Design review of an antibody Fv against a bacterial PIN domain-containing protein

The target is a bacterial PIN domain-containing protein: MKRVFLDANVLFTAAHNPSGKAALLMELAERVYWHLMTSELACEEARRNICIKFPDCLPRIEELCRSIHIVSHVHEMDCPLELPDKDKPIFMAAVQGRASHLLTGDLAHFGPFMNKASETQYIVIQTVSDFFLSFLSE

The starting Fv, numbered sequentially along each chain, is: VH: QVQLVQSGAEVKKPGASVKVSCKGSGYSLTGSIIHWVRQAPGQRLEWIGEILVPQNIIRYNQKFKGRVTLTVDISASTAYMELSSLRSEDTAVYYCAREEVLNLSEYIWGQGTLVTVSS VL: DVVMTQSPLSLPVTPGEPASISCRSSQSLVTALGTNSLNWYLQKPGQSPQLLIYGATSRVSGVPDRFSGSGSGTDFTLKISRVEAEDVGVYYCMQYKQYPFTFGQGTKVEIK

Folding the sequences together gives this model.
Amino acid sequence: MKRVFLDANVLFTAAHNPSGKAALLMELAERVYWHLMTSELACEEARRNICIKFPDCLPRIEELCRSIHIVSHVHEMDCPLELPDKDKPIFMAAVQGRASHLLTGDLAHFGPFMNKASETQYIVIQTVSDFFLSFLSE
Amino acid sequence: QVQLVQSGAEVKKPGASVKVSCKGSGYSLTGSIIHWVRQAPGQRLEWIGEILVPQNIIRYNQKFKGRVTLTVDISASTAYMELSSLRSEDTAVYYCAREEVLNLSEYIWGQGTLVTVSS
Amino acid sequence: DVVMTQSPLSLPVTPGEPASISCRSSQSLVTALGTNSLNWYLQKPGQSPQLLIYGATSRVSGVPDRFSGSGSGTDFTLKISRVEAEDVGVYYCMQYKQYPFTFGQGTKVEIK
Repeated sequence: MKRVFLDANVLFTAAHNPSGKAALLMELAERVYWHLMTSELACEEARRNICIKFPDCLPRIEELCRSIHIVSHVHEMDCPLELPDKDKPIFMAAVQGRASHLLTGDLAHFGPFMNKASETQYIVIQTVSDFFLSFLSE
Repeated sequence: QVQLVQSGAEVKKPGASVKVSCKGSGYSLTGSIIHWVRQAPGQRLEWIGEILVPQNIIRYNQKFKGRVTLTVDISASTAYMELSSLRSEDTAVYYCAREEVLNLSEYIWGQGTLVTVSS
Repeated sequence: DVVMTQSPLSLPVTPGEPASISCRSSQSLVTALGTNSLNWYLQKPGQSPQLLIYGATSRVSGVPDRFSGSGSGTDFTLKISRVEAEDVGVYYCMQYKQYPFTFGQGTKVEIK
């Protein structure tokens, strides 16, 4: 069973784009094809960005964050990846939640770690698009 | 044109088994959820179960669990539904339907297979 | 199991007149995204079912605009603004919010 941790930008996209792959990811999770998780930090960032850019979608992001498993906050843990300080808590929450996958659209910071599970504590870091491509080719 | 072609009508005695095939013509079943639905004469449609291809993640309607088996032969582009311990109330038209994983609004239905269970 | 209840079960109509079919679910069909997990199917005489409306309101490509779906939560409606002879058959709602997926009883639409 895939355990899929969602970065804030994936939550943001799912909340405001109901026809996109991030929303499809959520629909398939309701059918228990995989388990979703995220962190309070990711939810707060997504909620803030929805409030700024798509305020009519606030009920959607609030319901998404209510329906997804929230991993307990991890602080003080050493992050083994060279990430900006703001991104370290996201990766460490995925580790704490024992995620098999971390999905993010942040290519600037997570790009060097994409599809390199042996370097990322056996957590496959992918975009939502690459996750679907990998899943459909299994 | 993409089609689902099902096997022909079957007549069975109570206690026997039936295996209905559903072949995808002109495409692979990979990336599909194959549903099985039946309709007894004059009755509503009834969902039997689904199978995700190629991962073989299966969901059964609890009503049929223990008597129904869903399988797929990917190389033959064919899904199968086997129903065992047949009863007269299992007389129905059995349909397969394909749901595209990347577009869950798309459904393509097979033509249906009549299974008659009579003493 | 989510119980789906359709009304009416039989609907004779005069060509050119509107038709309205109700579907009620025993539980809310609203998803986390604010959509509703409800489909409408038409089964024409001697044919397999065909999807008309998905997500309670969205017409499938190629379905005439005289068909419209509405409702949210537990109450849903399919409307045909002007019934044509080709619209005869049995209409089913189906929920896909919760396993097992379940259908309504069907509404037989026929010409008076």

All structures and binding effects described here are predicted rather than measured.

The first candidate, VH Ile57→Leu, is predicted to associate with the target as readily as the starting design, which remains the template. Both side chains rest against target Tyr33 from CDR-H2, so this hydrophobic contact seems indifferent to where the side chain branches.

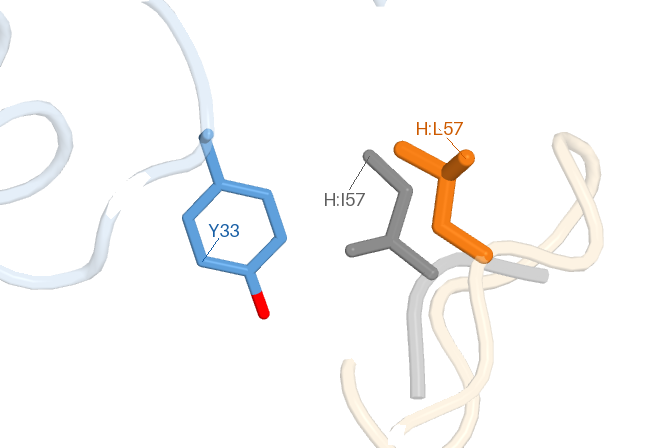
VH Ile57→Leu beside target Tyr33, with the old side chain gray, the new one orange and target residues blue. Throughout, dashed lines are the polar contacts of just the one model drawn; a bond that most other predictions lack is treated as absent in the text.

In the modelled complex, VH Gln55→Pro binds about as favorably as the template and is not adopted. The CDR-H2 glutamine lies against target Phe135 and hydrogen-bonds to its backbone. Proline keeps the packing but cannot donate that bond, while neighboring VH Pro54 gains contact with target Glu138. Either the bond contributes little or the new contact offsets its loss.

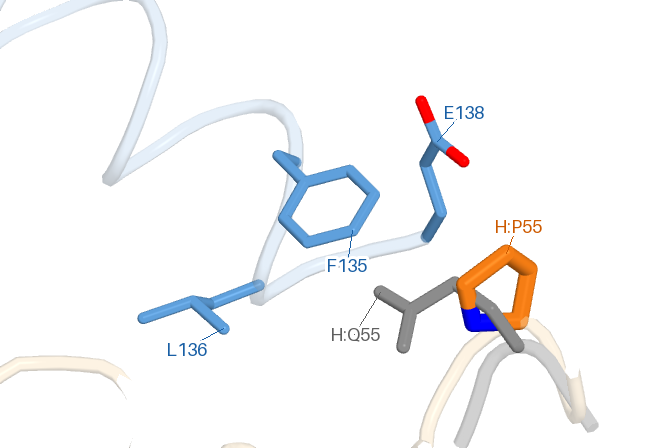
VH Gln55→Pro with target Phe135, Leu136 and Glu138.

The VH Arg59→Glu candidate outperforms the template in predicted binding. Arginine in this CDR-H2 position hydrogen-bonds to the backbone of target Arg31 and Val32, whereas glutamate only grazes Val32. Contacts appear elsewhere, however: VL Leu33 meets target Arg60, VL Lys97 meets target Glu30, and VL Tyr99 meets target Val32. A negative charge may also suit the surroundings of target Arg31 better than another positive one. This candidate becomes the template.

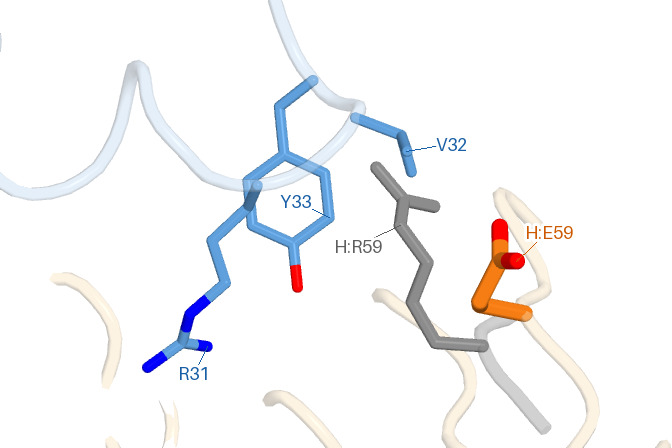
VH Arg59→Glu with target Arg31, Val32 and Tyr33.

Making VH Glu59→Met is expected to compromise binding. Methionine finds no lasting partner on the target, and VL Leu33 loses its packing against target Arg60. Since glutamate itself makes so little contact, the result suggests that its charge matters here. VH Glu59 stays.

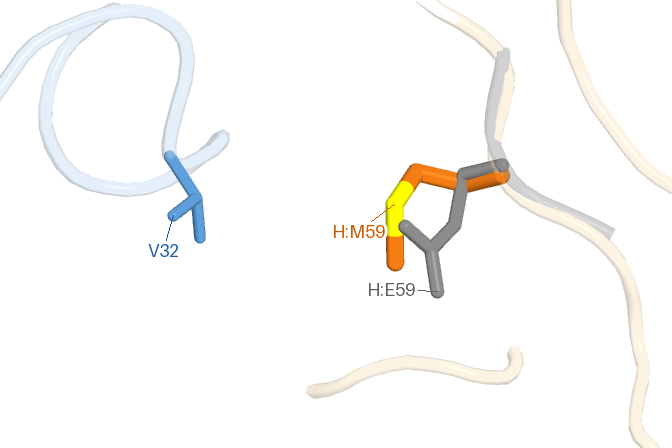
VH Glu59→Met near target Val32.

With VH Gly31→Ser, the Fv is predicted to associate as readily as the template. Serine turns a glancing approach from CDR-H1 into firmer contact with target Leu136, but VL Leu33 no longer rests against target Arg60. The two changes may cancel, and glycine is retained.

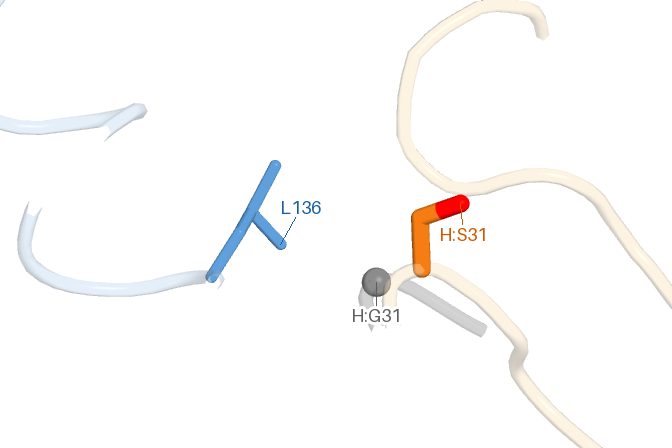
VH Gly31→Ser beside target Leu136.

Modelled with the target, VH Glu50→Leu binds far less favorably than the template and is rejected. The CDR-H2 glutamate hydrogen-bonds to target Tyr33 in the template, and in the starting design it also forms a salt bridge with target Arg31. Leucine can do neither, which suggests that this site needs a polar partner. The candidate cannot be placed reliably on the target, so its own contacts are unknown.

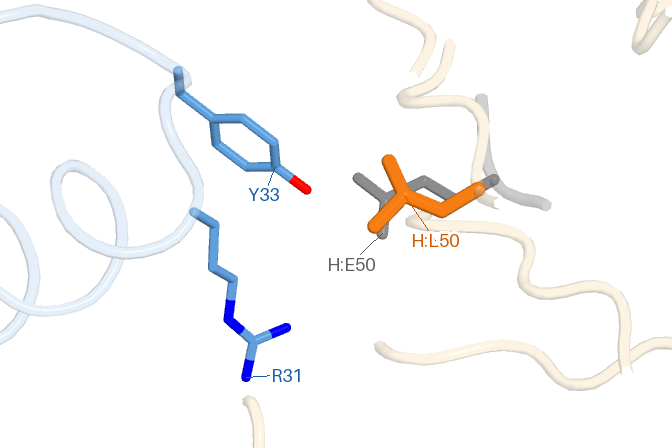
VH Glu50→Leu with target Arg31 and Tyr33.

The computed binding of VH Glu99→Gln surpasses that of the template. In CDR-H3, a salt bridge to target Arg31 becomes a hydrogen bond, and framework residue VL Tyr54 gains a hydrogen bond to target Glu27. The VL packing contacts that arrived with VH Glu59 are lost. Glutamine preserves the reach of glutamate, and its neutral amide may cost less to withdraw from water. The substitution is carried forward.

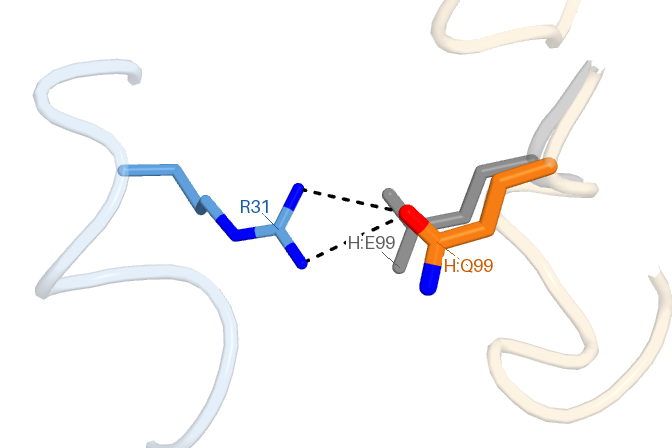
VH Glu99→Gln beside target Arg31.

Introducing VH Ile57→Phe is expected to leave binding essentially unchanged. The ring lies against target Tyr33 as isoleucine does, but VH Glu50 loses its hydrogen bond to that tyrosine and VL Tyr99 its packing against target Arg31. The extra bulk brings no apparent net benefit, so isoleucine stays.

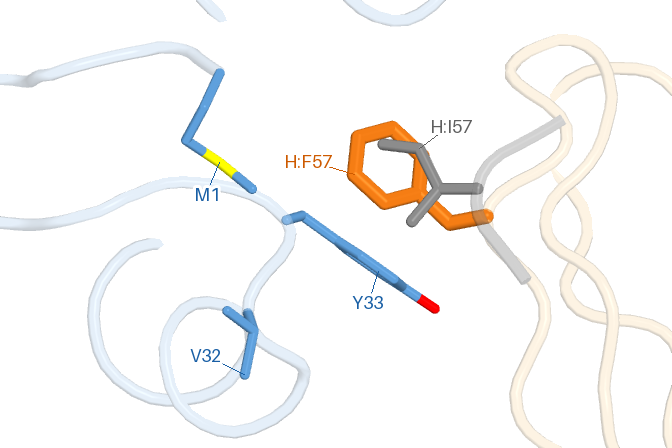
VH Ile57→Phe with target Met1, Val32 and Tyr33.

The VL Gln98→Gly candidate is predicted to engage the target about as readily as the template. Neither residue makes sustained contact with the target from this CDR-L3 position, which probably explains why removing the side chain matters so little. The template is unchanged.

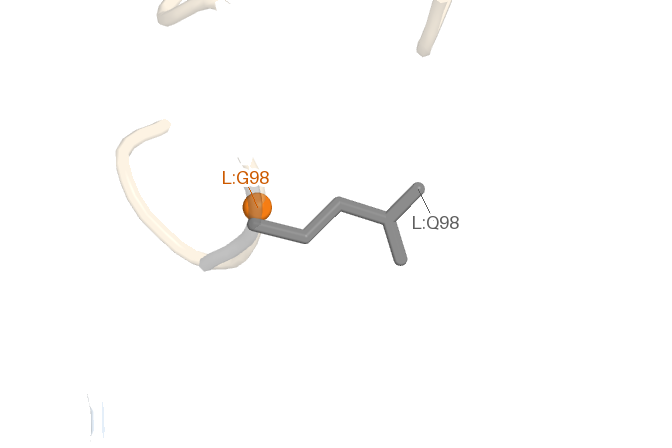
VL Gln98→Gly, with no target residue close enough to draw.

In the computed complex, VH His35→Gln binds as favorably as the template. Histidine and glutamine both merely brush target Arg31 from CDR-H1. The hydrogen bond between VH Glu50 and target Tyr33 again disappears without evident cost, so that bond alone is unlikely to explain the importance of VH Glu50. Histidine is kept.

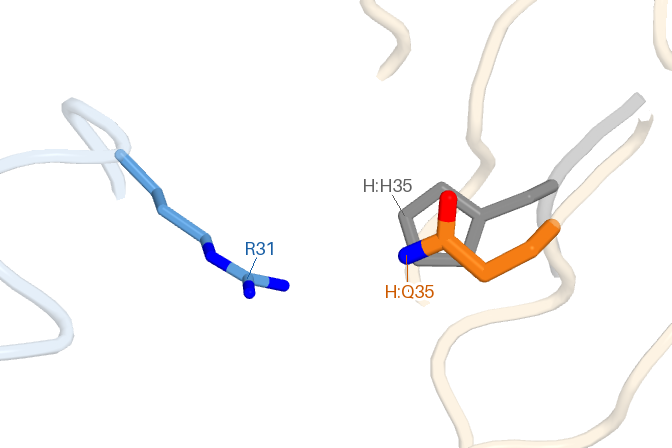
VH His35→Gln near target Arg31.

Predicted binding for VL Ala32→Ser parallels that of the template. The CDR-L1 alanine skims target Arg60, Glu63, Leu64 and Ser67, and serine adds only a faint contact with target Glu30. Its hydroxyl finds no steady hydrogen bond to the target despite these largely polar surroundings, and the substitution is set aside.

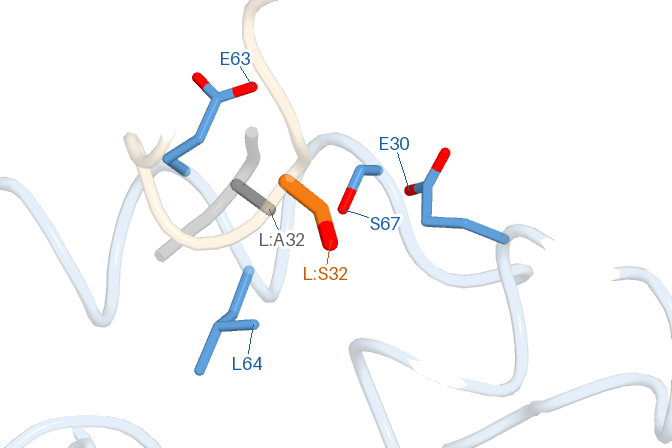
VL Ala32→Ser with target Glu30, Glu63, Leu64 and Ser67.

If VL Phe101→Trp is made, binding is expected to stay much the same. Either CDR-L3 ring sits against target Arg31, a common pairing of aromatic and cationic groups. With the larger tryptophan, VH Glu50 loses its salt bridge to that arginine, which may offset any benefit from added ring surface. Phenylalanine remains.

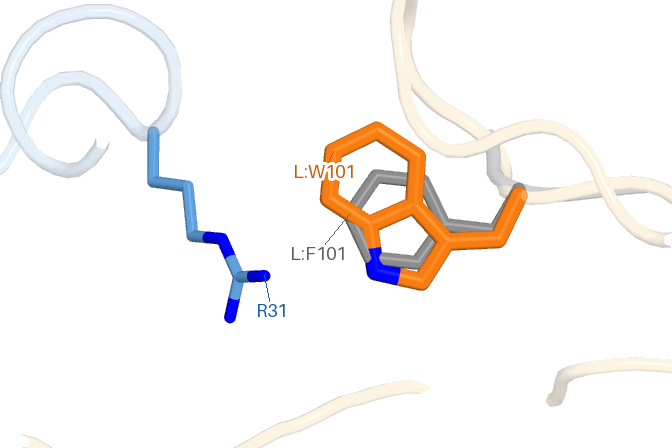
VL Phe101→Trp beside target Arg31.

The VH Leu104→Ile candidate is predicted to associate less readily than the template. Leucine extends from CDR-H3 to Leu24, Glu27 and Leu28 on a target helix. Isoleucine keeps the leucine contacts but loses target Glu27, and a regained contact between VL Lys97 and target Glu30 does not compensate. Branching nearer the backbone seems to fit this helical surface less well, so leucine is retained.

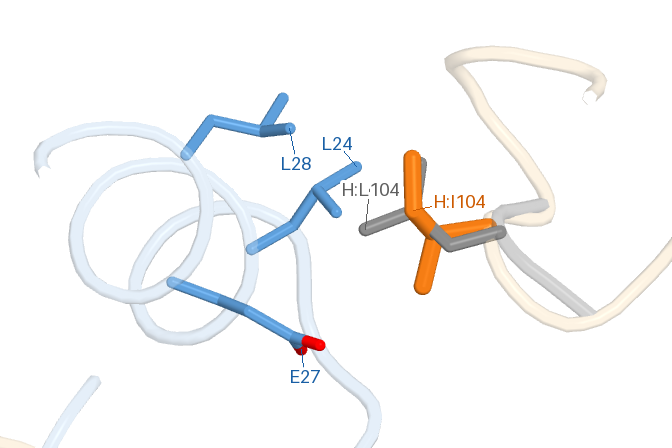
VH Leu104→Ile with target Leu24, Glu27 and Leu28.

In the modelled complex, VH Gln55→Leu binds more favorably than the template. Leucine gives up the backbone hydrogen bond to target Phe135 but still lies against that residue and also reaches target Lys2. Nearby, VH Pro54 settles onto target Phe135 and Leu136, while VH Leu52 loses contact with target Phe135. Given the neutral result with proline, the gain plausibly needs a nonpolar side chain with enough reach. This candidate becomes the template.

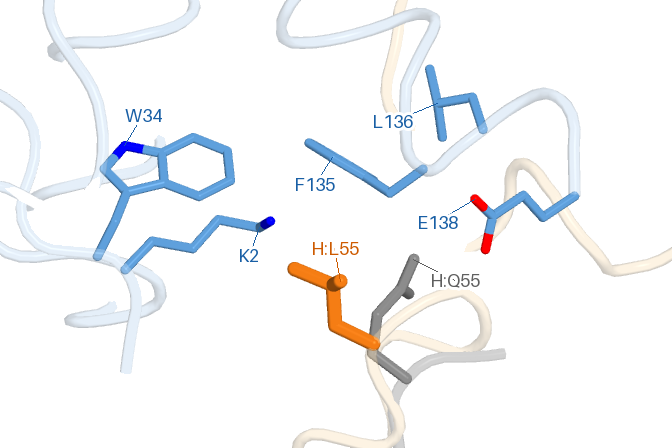
VH Gln55→Leu with target Lys2, Trp34, Phe135, Leu136 and Glu138.

The VH Gln99→Asp candidate falls far short of the template in predicted binding and is dropped. Glutamine hydrogen-bonds to target Arg31, but the aspartate candidate yields no trustworthy bound arrangement, so contacts cannot explain the result. Since glutamate can pair with that arginine from here, charge alone is an unlikely cause. Aspartate may restore the cost of burying a charge while being too short to pair well.

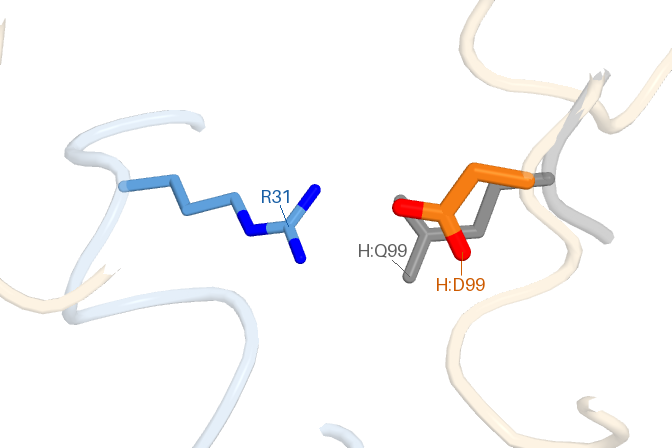
VH Gln99→Asp laid onto the template's pose, beside target Arg31.

The best design combines VH Gln55→Leu + VH Arg59→Glu + VH Glu99→Gln, leaves VL unchanged, and is predicted to bind far better than the starting Fv: VH: QVQLVQSGAEVKKPGASVKVSCKGSGYSLTGSIIHWVRQAPGQRLEWIGEILVPLNIIEYNQKFKGRVTLTVDISASTAYMELSSLRSEDTAVYYCARQEVLNLSEYIWGQGTLVTVSS VL: DVVMTQSPLSLPVTPGEPASISCRSSQSLVTALGTNSLNWYLQKPGQSPQLLIYGATSRVSGVPDRFSGSGSGTDFTLKISRVEAEDVGVYYCMQYKQYPFTFGQGTKVEIK

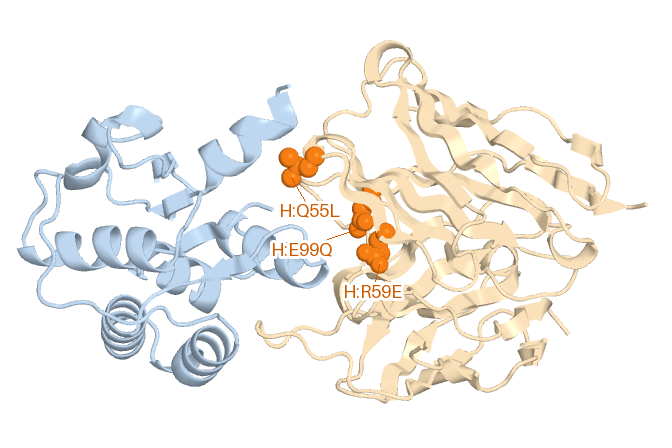
The final complex, with the target pale blue, the Fv pale orange and the substituted side chains as orange spheres.

The predictions favor a binder that gives target Arg31 and Tyr33 polar partners and surrounds them with hydrophobic contacts. VH Glu50 bonds to both residues, and VH Gln99 offers the arginine a neutral amide of suitable length. Nearby, VH position 59 does better with glutamate than with arginine or methionine. VH Ile33, Leu52 and Ile57 gather around target Tyr33, and VL Tyr99 lies against target Arg31.

Beyond this center, the models favor nonpolar side chains along the target's helices. VH Pro54, Leu55, Val101 and Leu102 cover the patch formed by target Phe132, Phe135 and Leu136, while VH Leu104 and VL Leu33 meet the helix around target Glu27. VL Tyr54 hydrogen-bonds to that glutamate, and VL Lys97 forms a salt bridge with target Glu30. Many of these roles rest on modelled contacts alone, without a substitution to test them.

The substitutions tried at VH positions 31, 35 and 57 and VL positions 32, 98 and 101 make little predicted difference. The predictions argue against methionine at VH 59 and isoleucine at VH 104, and most strongly against leucine at VH 50 and aspartate at VH 99.